Designing a minibinder against a Rhizobium GIY-YIG domain-containing protein

The surface that the binder covers is a largely hydrophobic face formed by the target's helices, bordered by an exposed strand and a patch rich in arginine. The target is a GIY-YIG domain-containing protein from Rhizobium, possibly just one domain of it, and the binder is a 77-residue minibinder with four helices. Every structure and binding effect described here is a computed prediction, not a measurement.

Target sequence: MNEKFAEIIARLPERFEELMRMTPVINGIARPDMRGSGVYLFSEQKLDKEEPLYVGRTDRLEKRYLEHTGKSSDQSKASFAFKLARIETGKLRASYRRGGETRAALMTDPDFMAAFRRCLERVSTMNFRYVSEPDPTTQCLLEVYCSVALQSQHNTWKNH

Starting binder: MFIFDFSEGNQLKQLAQMFEKVYEIAEGNPEEAQKEFEEDDDDELGKVFLYLFKQFDDKEDYKEFIKEFMKELMKLQ

Folding the sequences together gives this model.
Amino acid sequence: MNEKFAEIIARLPERFEELMRMTPVINGIARPDMRGSGVYLFSEQKLDKEEPLYVGRTDRLEKRYLEHTGKSSDQSKASFAFKLARIETGKLRASYRRGGETRAALMTDPDFMAAFRRCLERVSTMNFRYVSEPDPTTQCLLEVYCSVALQSQHNTWKNH
Amino acid sequence: MFIFDFSEGNQLKQLAQMFEKVYEIAEGNPEEAQKEFEEDDDDELGKVFLYLFKQFDDKEDYKEFIKEFMKELMKLQ
């Protein structure tokens, strides 16, 4: 196995814990240290539980956070809110190659637009965590790793 | 990537199947892989898997990577 990949894989647990130790930011207010590329997490606080919802990677952490949370963001910028709106309205994607309503077509539907605006506000109130990571390969592996780790923790919560 | 997209309890199997699917399509028809995984603005997961596939020139290195990465993910069970 390539030595670079082995080193990345070995550090993934440490990088996940770094992500989770961060004090989250909220309300679309970027921090000065949101510079460069990295991996990020949106989660919702509910009573005493924090529910993880979405992991991503980006070349521009500050820009991406403002895109996800901006009141004027379109469906391309606020992609997490758009996915939530698909779920809320039942306009799900079925497959990679399946034809279906385009993102642009959905944005002409007044009911979908209303759902999208509600989801934009919802995302802006979520907890946002991130870690800086300049290597795109590490970003991709960490994104998948975090998704699996957080799902495993979420399933444990349900059992308690 | 939605964390709950894998909520049915078969997340590791789904990931392994996606790694294999991306390999089969991209090796057999690179142009189709580009269209299927890169054209969908909603499909960040497909873009991730295609990116990772492109980092390997050798099929056996890709398979070894998948094996080691999946072993690390299994520790989270």

Each candidate adds mutations to the best design so far and is compared with it. Mutations are always in the binder, and residues belonging to the target are marked as such.

What happens with S7G in the opening loop and E32S in helix 2? Result: the candidate ranks lower. G7 gains a backbone hydrogen bond to target Q151, but neighboring F6 loses its own, and position 32 has no lasting contact either way. Glycine may loosen the loop, though the contacts give no clear explanation.

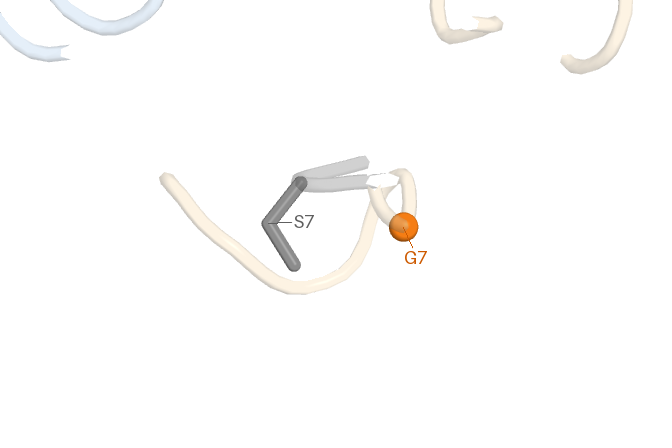
S7G, with the old binder overlaid on the new pose and no target residue near enough to draw; close-ups show old side chains gray, new ones orange and target residues blue. Throughout, dashed lines are the polar contacts of just the one model drawn; the description keeps to bonds found in a majority of the models.

How do M1K and D42S in the loops fare with Y51F and L52R in helix 3? Result: a large predicted loss. The binder moves, and positions 1, 42 and 51 disengage, giving up D42's salt bridges to target R86, R93 and R103. L52 lay against target C140 and L141, a nonpolar spot that probably suits arginine poorly.

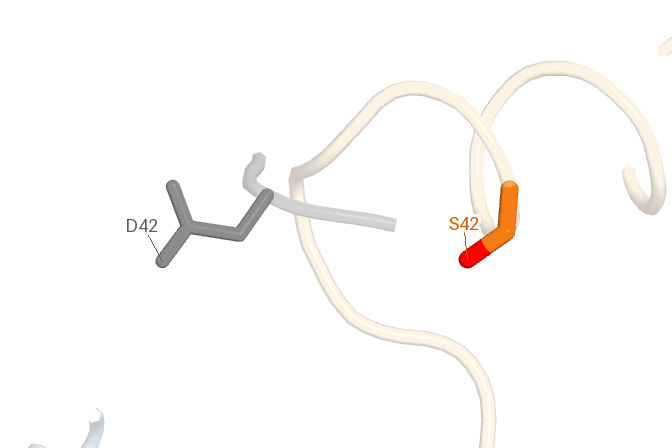
D42S, with the old binder overlaid on the new pose and no target residue near enough to draw.

What about D42F and L52M, with F65E and E68I in helix 4? Result: the set is predicted to destabilize the complex greatly. Phenylalanine cannot replace D42's salt bridges. E65 hydrogen-bonds to the backbone of target N2, but trades an aromatic ring for a charge and loses target I9 and L141. M52 keeps target L141, and I68 stays by target M1.

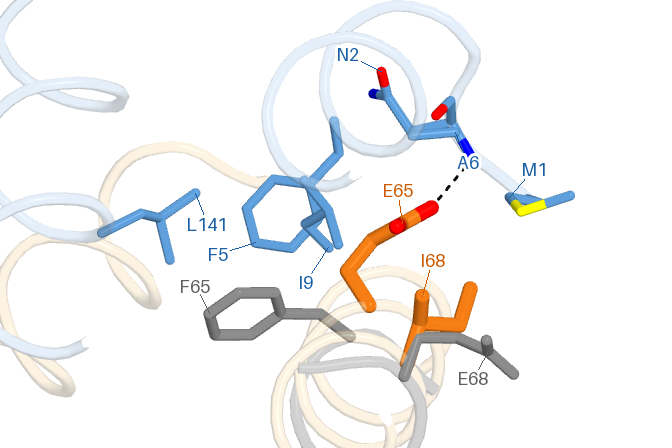
F65E and E68I with target M1, N2, F5, A6, I9 and L141.

Can the loop before helix 3 take D40R and D43M? Result: the pair underperforms in silico. D40's salt bridge to target R93 disappears, as does D43's hydrogen bond to target Y96. Neither replacement finds a partner, and arginine is plausibly unwelcome near a positive patch.

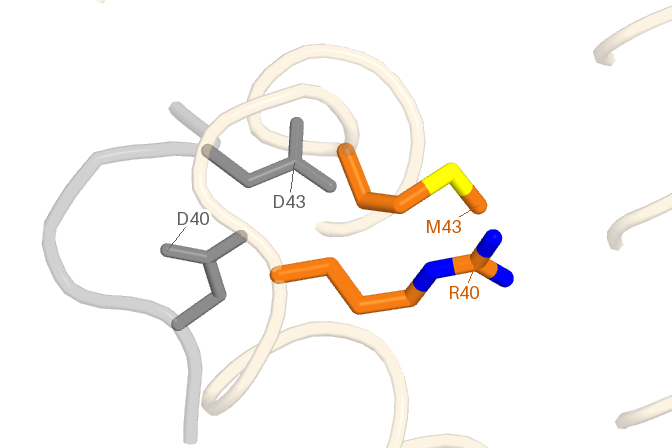
D40R and D43M, with the old binder overlaid on the new pose and no target residue near enough to draw.

What follows from F37L in helix 2 with F65L, F69I and E72M in helix 4? Result: the candidate ranks far lower. L65 no longer reaches target L141, and I69 keeps only target I9, losing L12, L141 and V144. Position 37 had little contact to lose, while M72 adds target P13 and Y145. The smaller side chains at 65 and 69 probably underfill the hydrophobic face.

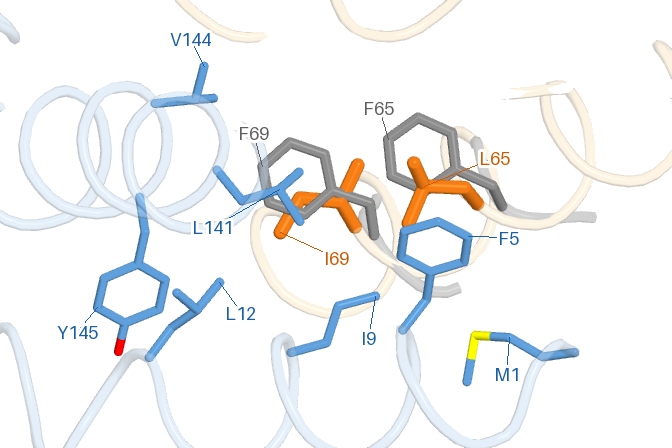
F69I and F65L with target residues including F5, I9, L12, L141 and V144.

How does the binder respond to E8D, Y51R, F56Y and L76Y? Result: these are predicted to be very harmful. No reliable binding arrangement emerges, so the new contacts are unknown. Previously, Y51 rested on target P136, T137 and C140, F56 on target F5, and L76 on target Y145, V148 and A149. Added charge or bulk might disturb these fits.

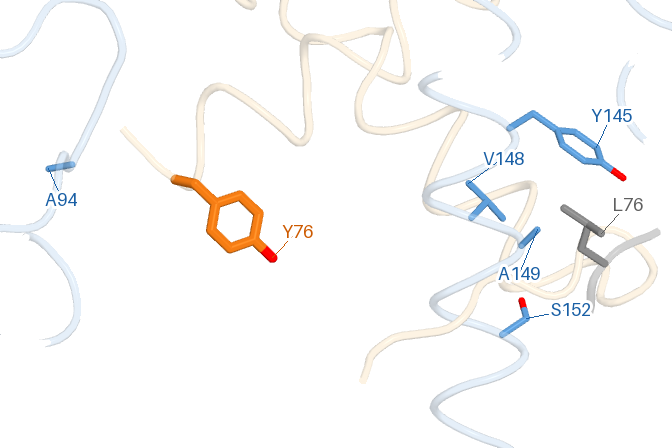
L76Y overlaid on the earlier design's pose, with target A94, Y145, V148, A149 and S152.

What do E36K, G46P, Y51D and E72K do together? Result: they bring a large predicted loss. The binder repositions, D51 abandons the tyrosine's patch, and K36 loses target R97, although K72 retains target I9. P46 makes no lasting contact, but proline could distort helix 3.

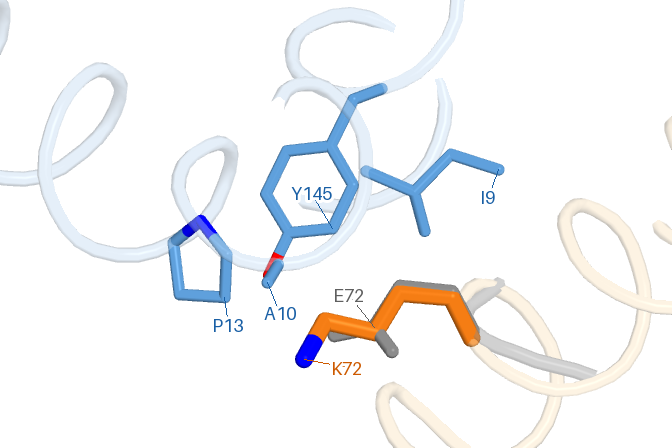
E72K with target I9, A10, P13 and Y145.

Where do Q11L in helix 1 and Y51S leave the design? Result: it ranks lower. L11 keeps target V148 and Q151 and adds S147, whereas S51 loses its contacts altogether. The missing ring is the likelier cause, though neither mutation is tested alone.

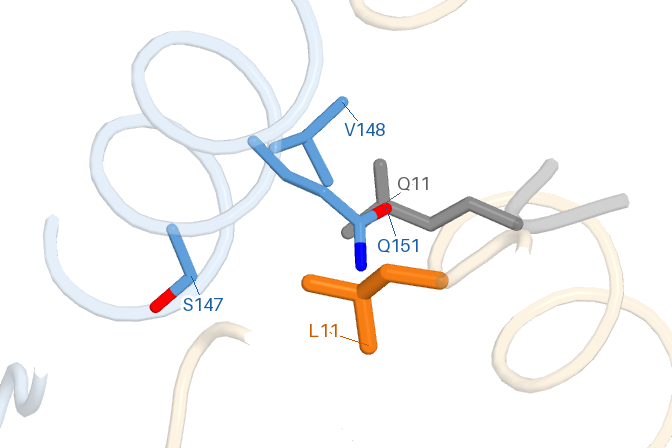
Q11L with target S147, V148 and Q151.

What is the effect of F2M, F6L and D41E in the loops, plus E64M in helix 4? Result: they are predicted to be harmless, with no clear gain. M2 covers less of the target than F2 did, and the backbone hydrogen bonds from position 6 and to target M1 are lost. The longer E41 forms a salt bridge with target R103, which may compensate.

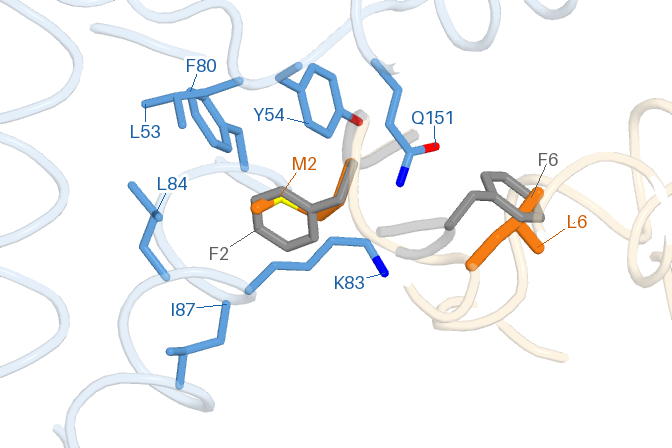
F2M and F6L with target residues including Y54, F80, K83 and Q151.

And if I3P, D42A, D43G and Y51F are combined? Result: the candidate underperforms in silico. Proline has no backbone NH, and I3's pairing with target strand residue L53 vanishes as the binder shifts. A42 and G43 give up the aspartates' polar contacts, while F51 still occupies the tyrosine's patch.

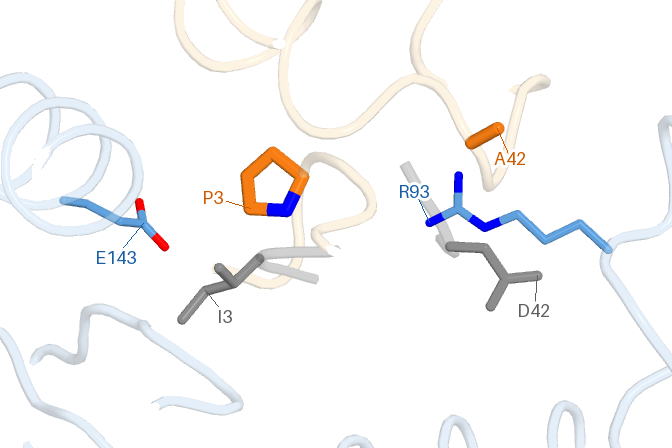
I3P and D42A, with the old binder overlaid on the new pose, and target R93 and E143.

What comes of E8K, Q11R and L12I in helix 1 with V48I in helix 3? Result: they are predicted to stabilize the complex, and this becomes the best design so far. K8 lies along target V148, A149 and Q151. R11, whose long side chain ends in hydrogen-bond donors, reaches the backbone of target S147 and S152 and touches target W157. I12 settles against target V148, and I48 adds target E143 to its contact with C140.

The binder also shifts, releasing strand contacts at M1 and F2 while L15 and K21 engage W157 and H160 in the target's tail. The credit belongs to the set as a whole.

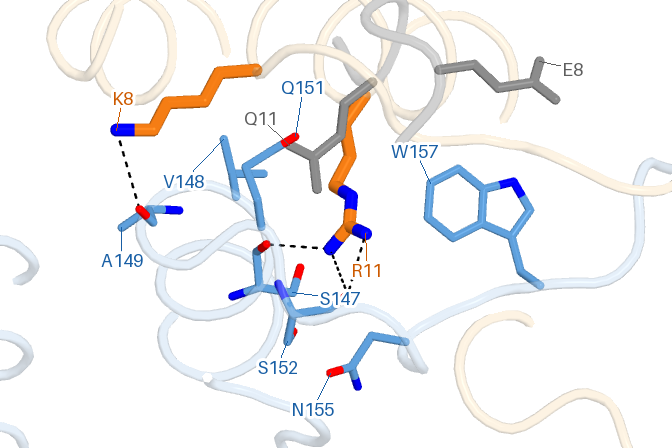
Q11R and E8K with target residues including S147, V148, Q151, S152 and W157.

On this new background, how do D40S and E72Q fare? Result: a predicted loss. S40 drops the salt bridges that D40 now makes with target R93 and K158. Q72 gains a hydrogen bond to the backbone of target I9, but the binder moves and R11 loses its backbone partners and target W157.

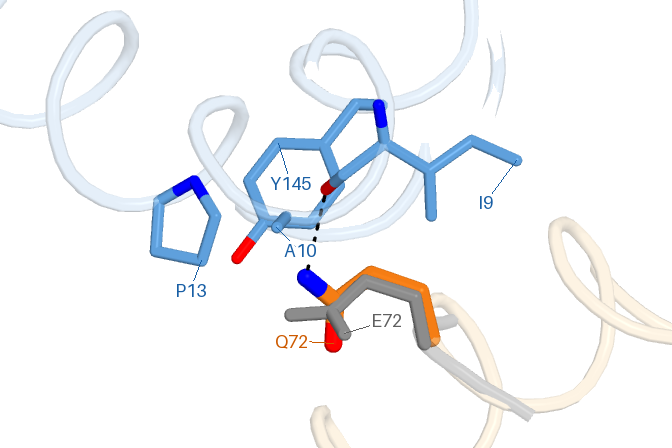
E72Q with target I9, A10, P13 and Y145.

What about Q14M in helix 1 with D40R? Result: the pair is predicted to be harmful. M14 leaves target W157, as do R11 and L15 in the altered pose. R40 cannot pair with target R93 or K158, and may be repelled by them.

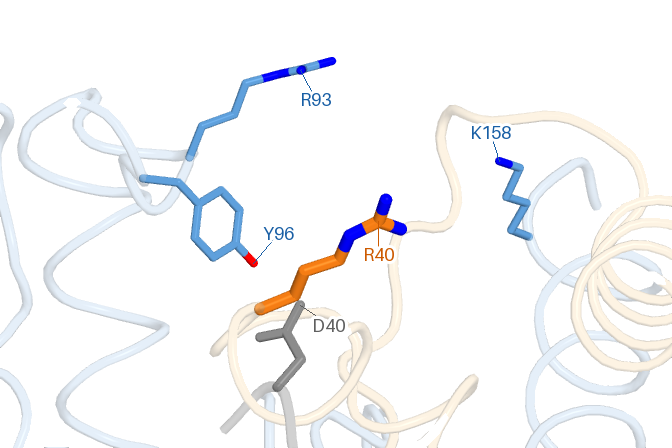
D40R with target R93, Y96 and K158.

How do D5E, E44R, L52Y and E68D compare? Result: the candidate underperforms badly in silico. R44 loses the hydrogen bond that E44 now makes to target Y54. Y52 trades target L141 for T137, suggesting a poor fit in the leucine's place. E5 and D68 only graze the target, and the binder is displaced.

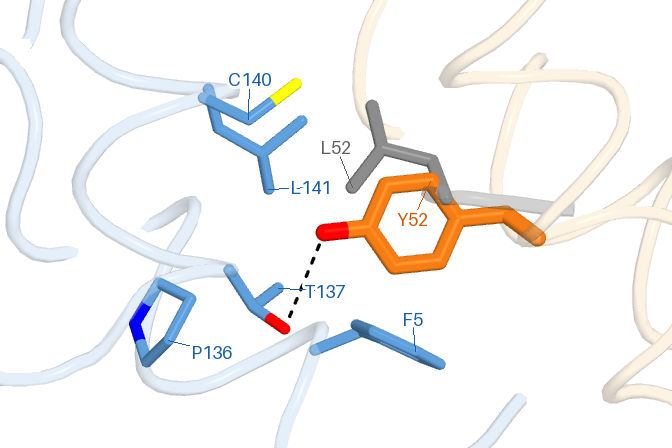
L52Y with target F5, P136, T137, C140 and L141.

What happens when E36D and D40E change length but keep their charge? Result: the design ranks lower. As the binder shifts, D36 loses target H160 and E40 fails to keep the salt bridges to target R93 and K158, although D41 gains bridges of its own. Reach seems to matter as well as charge.

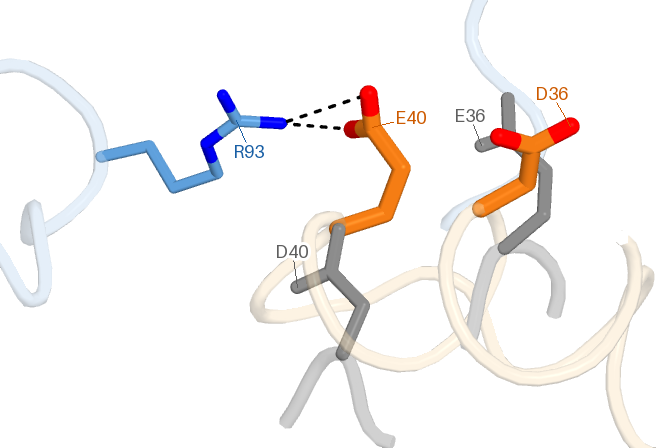
D40E and E36D, with the old binder overlaid on the new pose, and target R93.

What do F6M in the opening loop and L45F in helix 3 bring? Result: a predicted gain, and both are carried forward. L45 touched only target W157, while the larger ring also meets target E143, V144, S147 and N155. M6 makes a backbone hydrogen bond to target Q151. Better filling between the target's helix and tail is a plausible reason, though the two mutations are not separated.

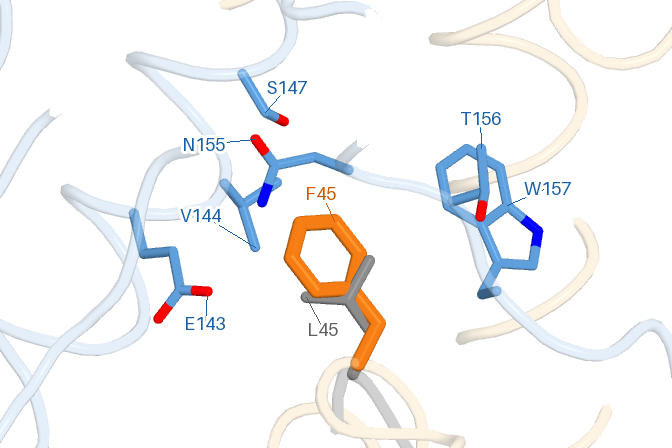
L45F with target E143, V144, S147, N155, T156 and W157.

How does that design take E44H with M70L in helix 4? Result: the pair is predicted to destabilize the complex. H44 exchanges a hydrogen bond to target Y54 for one to target E143, removing a close approach of like charges, and position 70 stays off the interface. F37 loses target H160, but the contacts do not clearly explain the outcome.

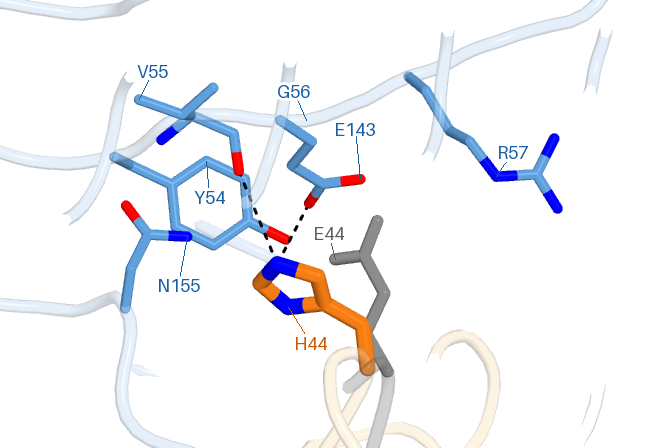
E44H with target residues including Y54, E143 and N155.

What changes with D41E and Y51F? Result: the ranking is about the same, and neither is kept. E41 forms a salt bridge with target R103. F51 loses the hydrogen bond to target T137 but still covers target P136, T137 and C140, suggesting that the ring matters more than the hydroxyl.

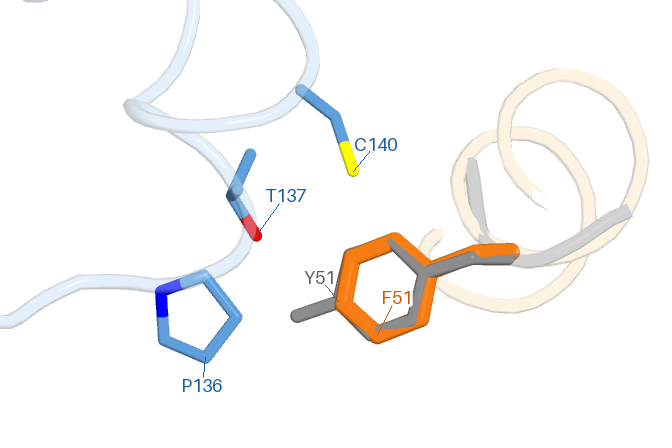
Y51F with target P136, T137 and C140.

What if D40S accompanies D41E? Result: no clear predicted change, so the best design so far stands. S40 gives up the salt bridge to target K158, while E41 bridges to target R93 and R103. One acid may make up for the loss of its neighbor.

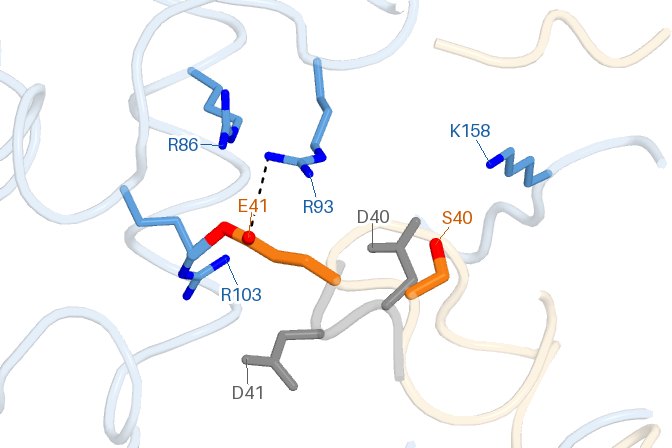
D40S and D41E with target R86, R93, R103 and K158.

The best design overall carries F6M, E8K, Q11R, L12I, L45F and V48I. It outperforms the starting binder in silico, and its interface is predicted with confidence.

Final binder: MFIFDMSKGNRIKQLAQMFEKVYEIAEGNPEEAQKEFEEDDDDEFGKIFLYLFKQFDDKEDYKEFIKEFMKELMKLQ

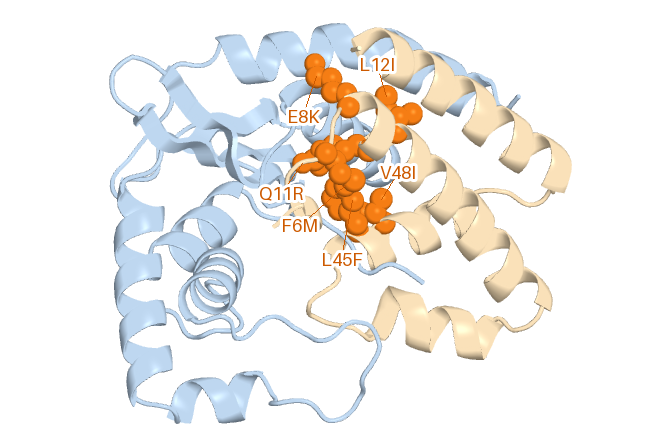
The final complex, with the target pale blue, the binder pale orange and side chains that differ from the start as orange spheres.

The predictions favor a hydrophobic core, with binder F65 and F69 over target I9 and L141, leucine at 52 against target C140 and L141, and an aromatic ring at 51 beside target P136 and T137. Toward target V148 and the tail around W157, they favor long basic side chains at 8 and 11 and well-fitting nonpolar ones at 12, 45 and 48. The target's positive patch appears to want an acidic loop, with D42 facing target R86 and R103 and an acid at 40 or 41.

The predictions disfavor candidates that shrink the core's aromatic residues, put small or charged residues at 51, replace L52, D42 or E44, or place arginine at 40. Each of these mutations comes with others, so the preferences remain inferences from combinations.